Q: The target is alanine acetyltransferase from Gluconobacter wancherniae, possibly just one domain of it: MTLHDIRVSRLGSGCEALLAAMHAEAFEAGEVWDEASFGSLLSIRGTEAIVAMVEGQPAGFLLLRTIADESEILTLAVRPNVRRLGIGACLVRESMKDYSVFLEVSVLNKGALRLYKRCGFSEVGCRSSYYADGSDALVLLFKP

The starting binder is a nanobody, numbered sequentially along its chain: EVQLVESGGGLVQAGGSLRLSCVASGITFLSDLMAWYRQPPGNERDWVATILGESTNYADSVKGRFTVSRDNAKNTLYLQMNSLEPEDTATYYCWDFFRRIWGQGTLVTVSS

The predicted pose of the binder on its target:
Amino acid sequence: MTLHDIRVSRLGSGCEALLAAMHAEAFEAGEVWDEASFGSLLSIRGTEAIVAMVEGQPAGFLLLRTIADESEILTLAVRPNVRRLGIGACLVRESMKDYSVFLEVSVLNKGALRLYKRCGFSEVGCRSSYYADGSDALVLLFKP
Amino acid sequence: EVQLVESGGGLVQAGGSLRLSCVASGITFLSDLMAWYRQPPGNERDWVATILGESTNYADSVKGRFTVSRDNAKNTLYLQMNSLEPEDTATYYCWDFFRRIWGQGTLVTVSS
Repeated sequence: MTLHDIRVSRLGSGCEALLAAMHAEAFEAGEVWDEASFGSLLSIRGTEAIVAMVEGQPAGFLLLRTIADESEILTLAVRPNVRRLGIGACLVRESMKDYSVFLEVSVLNKGALRLYKRCGFSEVGCRSSYYADGSDALVLLFKP
Repeated sequence: EVQLVESGGGLVQAGGSLRLSCVASGITFLSDLMAWYRQPPGNERDWVATILGESTNYADSVKGRFTVSRDNAKNTLYLQMNSLEPEDTATYYCWDFFRRIWGQGTLVTVSS
């Protein structure tokens, strides 16, 4: 038993305000996905949120879409004040339990790259100058 | 660098139609997850429509009148707006969720 047990739940519609609040803490103001956007995404078939709780408090989430036995990570956010507790890895590993998982991430996001590679993702592609800052996107894939 | 440029706005009579385009430049393909937003004069930016792959979703105020679509060969996102009403007057923006960039906006004015 650890003092900071991480509990995860899979949620659908109804958590939009919570997801938007966590996303706003983790990203720059012009990059934040708003509550309406999360509502629209959670209403699309196959979309769900994996939410991590620590001591009864929301600590982060991963938005996942699964169609035809393949999942895509749409976004991952961990609250800044709890980042050193392994919450990102917990969320990512939960997303990997059933199906193949893919995602795109900036080559400049070294922390996220290390996280996904430690969880077993492999680089399968690259998209040149994909992001607004001119950075390339790596396409990462996990096959169970 | 990567830019989204909207076009197709203008002045239109109530009941009319317009098709907006959002062209992505500086990239080889359109992001799979895109949205349209609009900002009425003096108001906050409101969500209009989202497209993820082939799946679409709409704000209640535009359902049945607006259709979001894309042409990946042209790196272009579209918003077909039919049965326009004065309350649809706004600057319309496209949003790329994964790249986290906004377009520059195109003004639509619907007169009575």

A: Every structure and outcome here comes from prediction rather than measurement.

Q: Does Ser31→Lys give the binder better predicted affinity than it has at the start?

A: No, far poorer. Ser31, in CDR1, only grazes the target's Tyr130, and the lysine mutant has no reliable pose. A long, charged side chain may not fit there, though such a faint contact hardly explains the loss.

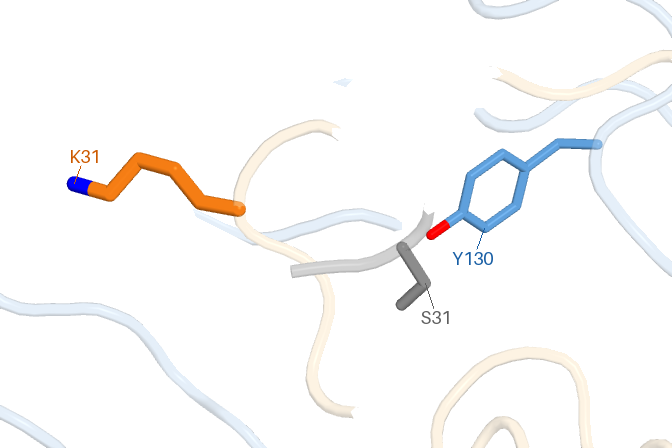
Ser31→Lys is overlaid on the earlier pose near target Tyr130, with the old side chain gray, the new one orange and the target blue. Each close-up shows one of several predicted models, with close polar atoms joined by dashes; some don't hold up in repeat predictions, and the text doesn't count them.

Q: If we swap in Ser55→Val + Asn57→Lys + Phe97→Met, is the binder predicted to hold on any differently?

A: Yes, it holds on better, and this mutant becomes the current lead. In CDR2, Val55 still rests against target Ile44 but gives up serine's hydrogen bond to target Arg65. Asn57 bonded to the target's backbone at Ser40; the longer lysine bonds to it at Ser43 and also lies against Ile44. In CDR3, Met97 keeps the backbone hydrogen bond and packing with target Trp33, while losing contact with target Ser37.

Elsewhere, binder Trp102 gains a hydrogen bond to the backbone of target Gly30, and binder Asp32 no longer sits near the like-charged target Glu72. No one replacement can take the credit.

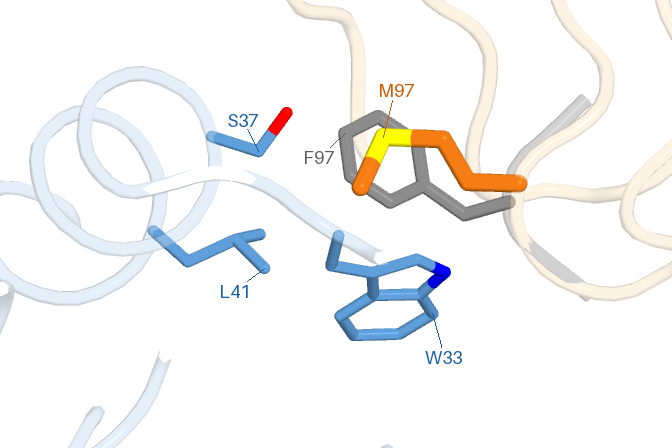
Phe97→Met is shown with target Trp33, Ser37 and Leu41.

Q: Is predicted binding lower or higher after Trp95→Ile?

A: Lower, so the lead stays. Trp95, in CDR3, covers target Val32 and Trp33, whereas isoleucine reaches only Val32. Binder Met97 and Trp102 pick up contact with Val32, but Trp102 loses its bond to target Gly30. The broad ring probably fills this space better.

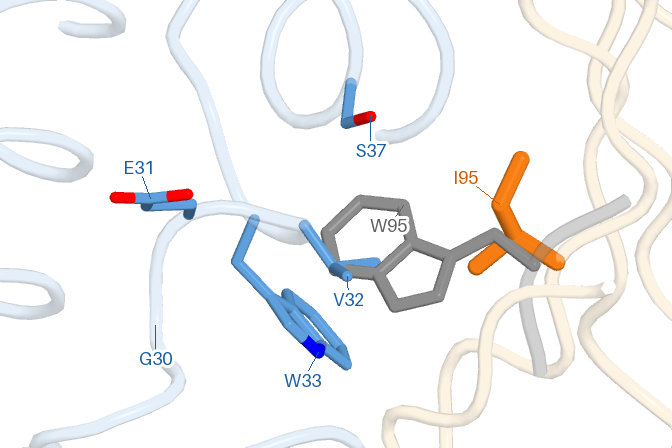
Trp95→Ile is shown with target Gly30, Glu31, Val32, Trp33 and Ser37.

Q: What is the modelled impact of Arg100→His on binding strength?

A: It increases, and the replacement joins the lead. Arg100, in CDR3, lies against target Phe27 and Glu31 and forms a salt bridge with the latter. Histidine keeps only the packing against Glu31. The contacts don't explain the gain, but the salt bridge appears dispensable.

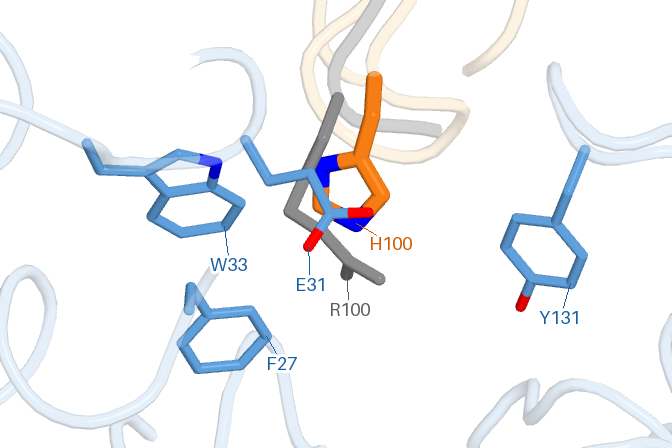
Arg100→His is shown with target Phe27, Glu31, Trp33 and Tyr131.

Q: Claim: the Thr50→Ile mutant is predicted to bind better than the current lead. Agree or disagree?

A: Disagree; it binds far worse. Thr50, in CDR2, sits against target Ser40 and hydrogen-bonds to it. Isoleucine has no hydroxyl and touches target Leu41 instead, while binder Asp32 is again close to target Glu72. The extra hydrophobic bulk seems a poor trade for a snug polar contact.

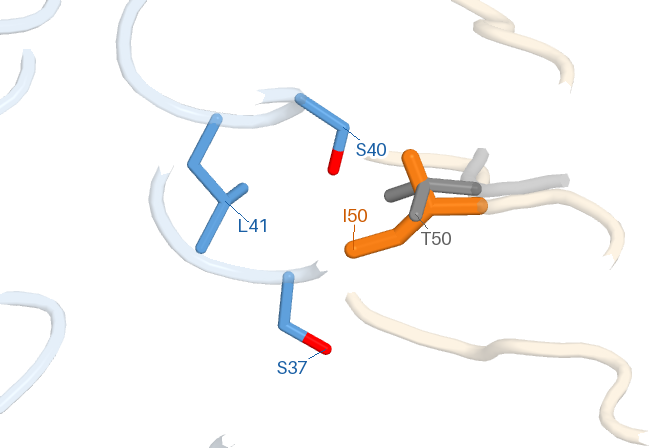
Thr50→Ile is shown with target Ser37, Ser40 and Leu41.

Q: Does Thr50→Arg + His100→Asn + Ile101→Val improve on the lead's predicted affinity?

A: No, it is far poorer, with no dependable pose. In the lead, these residues meet target Ser40, Glu31 and Ala132, respectively. Arginine may be too large for threonine's place, but the two CDR3 replacements could also contribute.

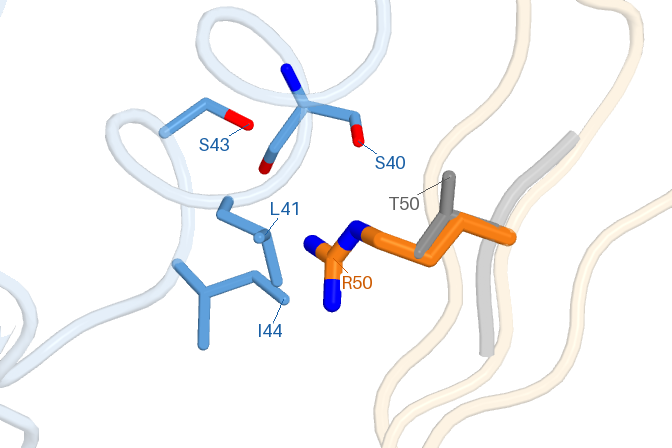
Thr50→Arg is overlaid on the earlier pose with target Ser40, Leu41, Ser43 and Ile44.

Q: With Arg99→Phe, does the binder's modelled hold change?

A: Yes, it weakens greatly, and no convincing pose emerges. Arg99, in CDR3, lies along target Tyr130 and hydrogen-bonds to its backbone. Phenylalanine offers a ring for packing but no side-chain donor, which may be what this spot needs.

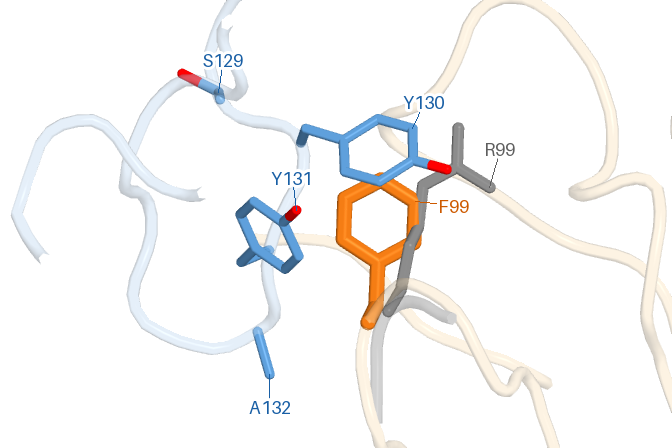
Arg99→Phe is overlaid on the earlier pose with target Ser129, Tyr130, Tyr131 and Ala132.

Q: Does Phe98→Ile leave predicted binding lower or higher?

A: Much lower. Phe98, also in CDR3, nestles against target Trp33 and Leu74. Isoleucine loses both and touches target Tyr130 instead. Both side chains are hydrophobic, so the ring's reach and flat shape probably matter.

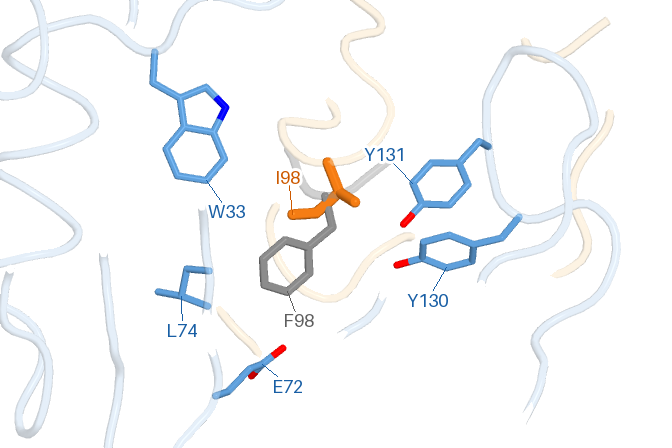
Phe98→Ile is shown with target Trp33, Glu72, Leu74, Tyr130 and Tyr131.

Q: How does Lys57→Ser affect computed binding strength?

A: It falls sharply. The lysine runs along target Ser40, Ser43 and Ile44, bonding to the Ser43 backbone. Serine still touches Ser40 and bonds to Ser43, but no longer reaches Ile44, and binder Trp102 loses its bond to target Gly30. This suggests that lysine's length matters as well as its hydrogen bonding.

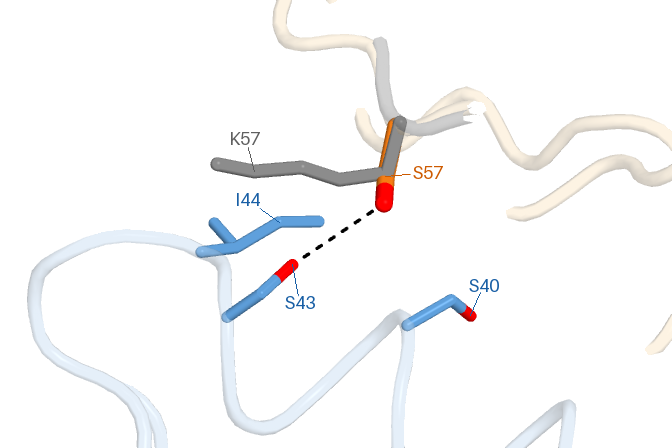
Lys57→Ser is shown with target Ser40, Ser43 and Ile44.

Q: Claim: Thr50→Ser + Phe98→Met + Ile101→Leu makes a better predicted binder than the lead. Agree or disagree?

A: Disagree; it is far worse and has no trustworthy pose. The replacements look mild, but together they alter the contacts with target Ser40, Trp33, Leu74 and Ala132. Losing the ring at binder position 98 is a plausible cause, given the isoleucine result, but it isn't isolated here. Nor can we tell whether serine's hydroxyl alone would do at position 50.

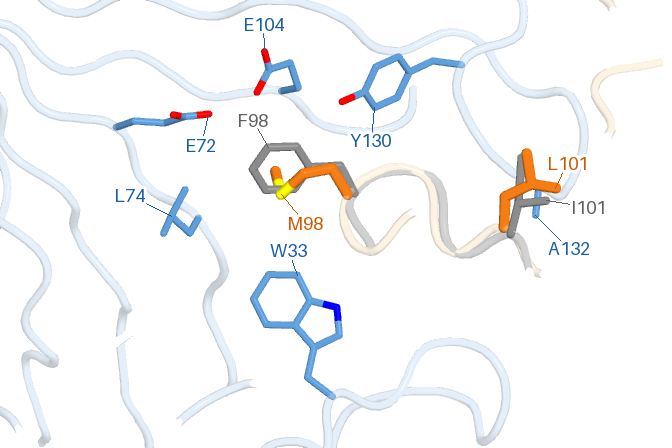
Phe98→Met and Ile101→Leu are shown with target Trp33, Glu72, Leu74, Glu104, Tyr130 and Ala132.

Q: Does Leu52→Phe + Lys57→Asn + Ile101→Phe give better predicted affinity than the current lead has?

A: No, poorer. In CDR2, Phe52 keeps leucine's contacts with target Ile44 and Arg65 and adds Leu41 and Leu74. Asn57 hydrogen-bonds to target Ser43 and the Ser40 backbone but loses Ile44. Phe101 touches target Tyr131 as well as Ala132. Binder His100 also meets Tyr131, and binder Arg99 gains a backbone-to-backbone bond with Ala132.

The added contacts don't explain the decline. Shortening residue 57 may contribute, as the serine mutant suggests, but the three effects can't be separated.

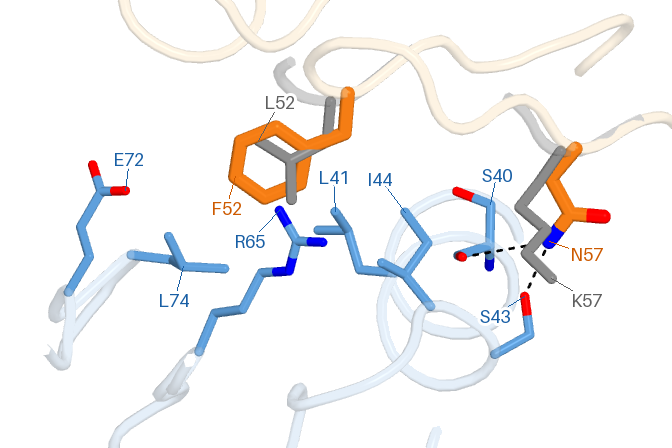
Leu52→Phe and Lys57→Asn are shown with target Ser40, Leu41, Ser43, Ile44, Arg65, Glu72 and Leu74.

Q: If we swap in Phe29→Ser, is the binder expected to hold on differently?

A: Yes, it holds on better, and the replacement is carried forward. Phe29, in CDR1, leans on target Arg127 and Tyr130, while serine makes no lasting contact. The lost packing doesn't account for a gain; perhaps the small polar residue lets the loop settle more comfortably.

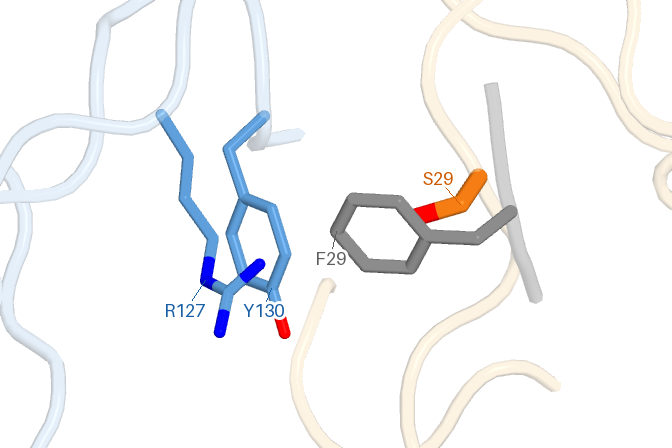
Phe29→Ser is shown with target Arg127 and Tyr130.

Q: Is modelled binding lower or higher after Val55→Pro?

A: Lower. Both residues touch target Ile44, but binder Arg99, over in CDR3, loses its packing against target Tyr131. Proline restricts the backbone and might reshape CDR2 enough to shift the binder.

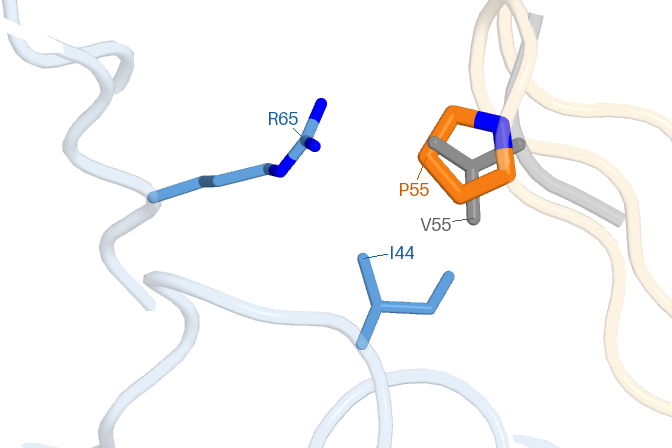
Val55→Pro is shown with target Ile44 and Arg65.

Q: What does Met97→Arg do to predicted binding strength?

A: It decreases greatly, leaving no credible pose. Met97 presses against target Trp33 and bonds to it through the backbone. Phenylalanine makes those contacts too, so the site seems to accept different hydrophobic shapes while resisting a charge.

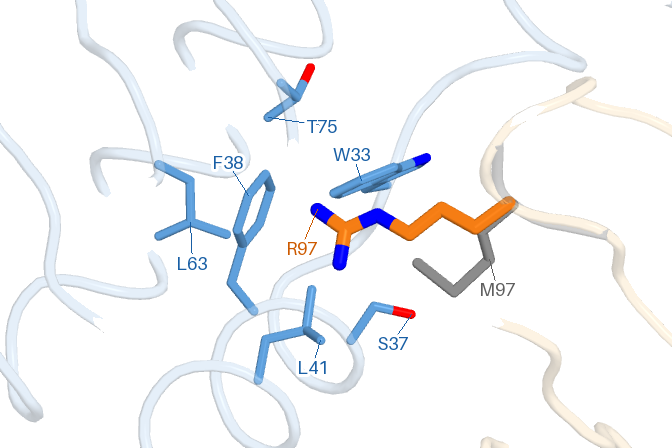
Met97→Arg is overlaid on the earlier pose with target Trp33, Ser37, Phe38, Leu41, Leu63 and Thr75.

Q: Claim: Thr28→Ile + Leu33→Glu + Leu52→Phe is predicted to bind better than the lead. Agree or disagree?

A: Disagree; it binds far worse, without a reliable pose. In the lead, CDR1's Thr28 just brushes target Ser129, Leu33 sits against target Trp33 and Leu41, and Leu52 meets target Ile44 and Arg65. Phe52 is compatible with a pose in the earlier mutant, so putting glutamate on a hydrophobic patch is the likeliest cause, though it isn't tested alone.

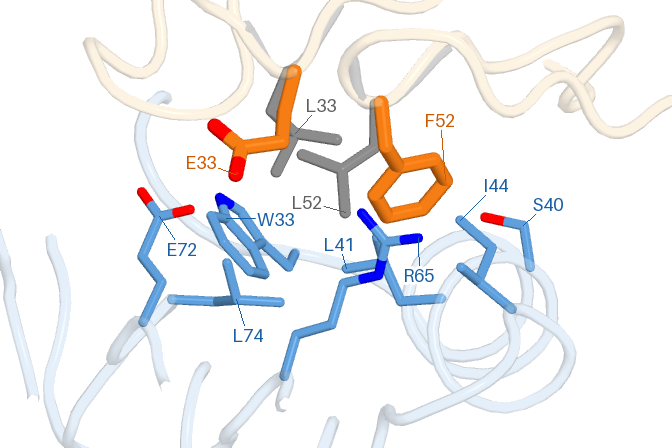
Leu52→Phe and Leu33→Glu are overlaid on the earlier pose with target Trp33, Ser40, Leu41, Ile44, Arg65, Glu72 and Leu74.

Q: Which design comes out best overall?

A: The one carrying Phe29→Ser + Ser55→Val + Asn57→Lys + Phe97→Met + Arg100→His. It is predicted to bind far better than the start, with a confidently modelled interface: EVQLVESGGGLVQAGGSLRLSCVASGITSLSDLMAWYRQPPGNERDWVATILGEVTKYADSVKGRFTVSRDNAKNTLYLQMNSLEPEDTATYYCWDMFRHIWGQGTLVTVSS

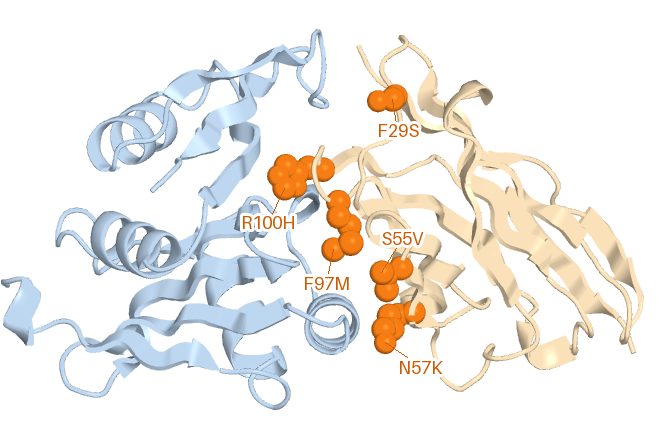
The final complex shows the target in pale blue, the binder in pale orange and the side chains that differ from the start as orange spheres.

Q: What does this target want from a binder?

A: The predictions favor hydrophobic cover around target Trp33, supplied by binder Leu33, Met97 and the aromatic Trp95 and Phe98. Along the target's Ser40 to Ile44 stretch, they favor a small hydrogen-bonding threonine at binder position 50, a long lysine at 57, and Leu52 and Val55 against Ile44.

Binder Arg99 supplies a hydrogen bond to the target's Tyr130 backbone. Framework residues contribute too: Tyr37 bonds to target Asp34 and Ser37, Trp47 rests on target Ala36 and Ser40, and Trp102 bonds to the target's Gly30 backbone. Histidine is preferred to arginine at binder position 100, and serine to phenylalanine at 29, so more contact is not always better.

The predictions argue against charges facing target Trp33 and, in the binder, against trading the rings at 95 or 98 for isoleucine, shortening Lys57, removing the hydrogen-bonding groups at 50 or 99, and placing lysine at 31 or proline at 55.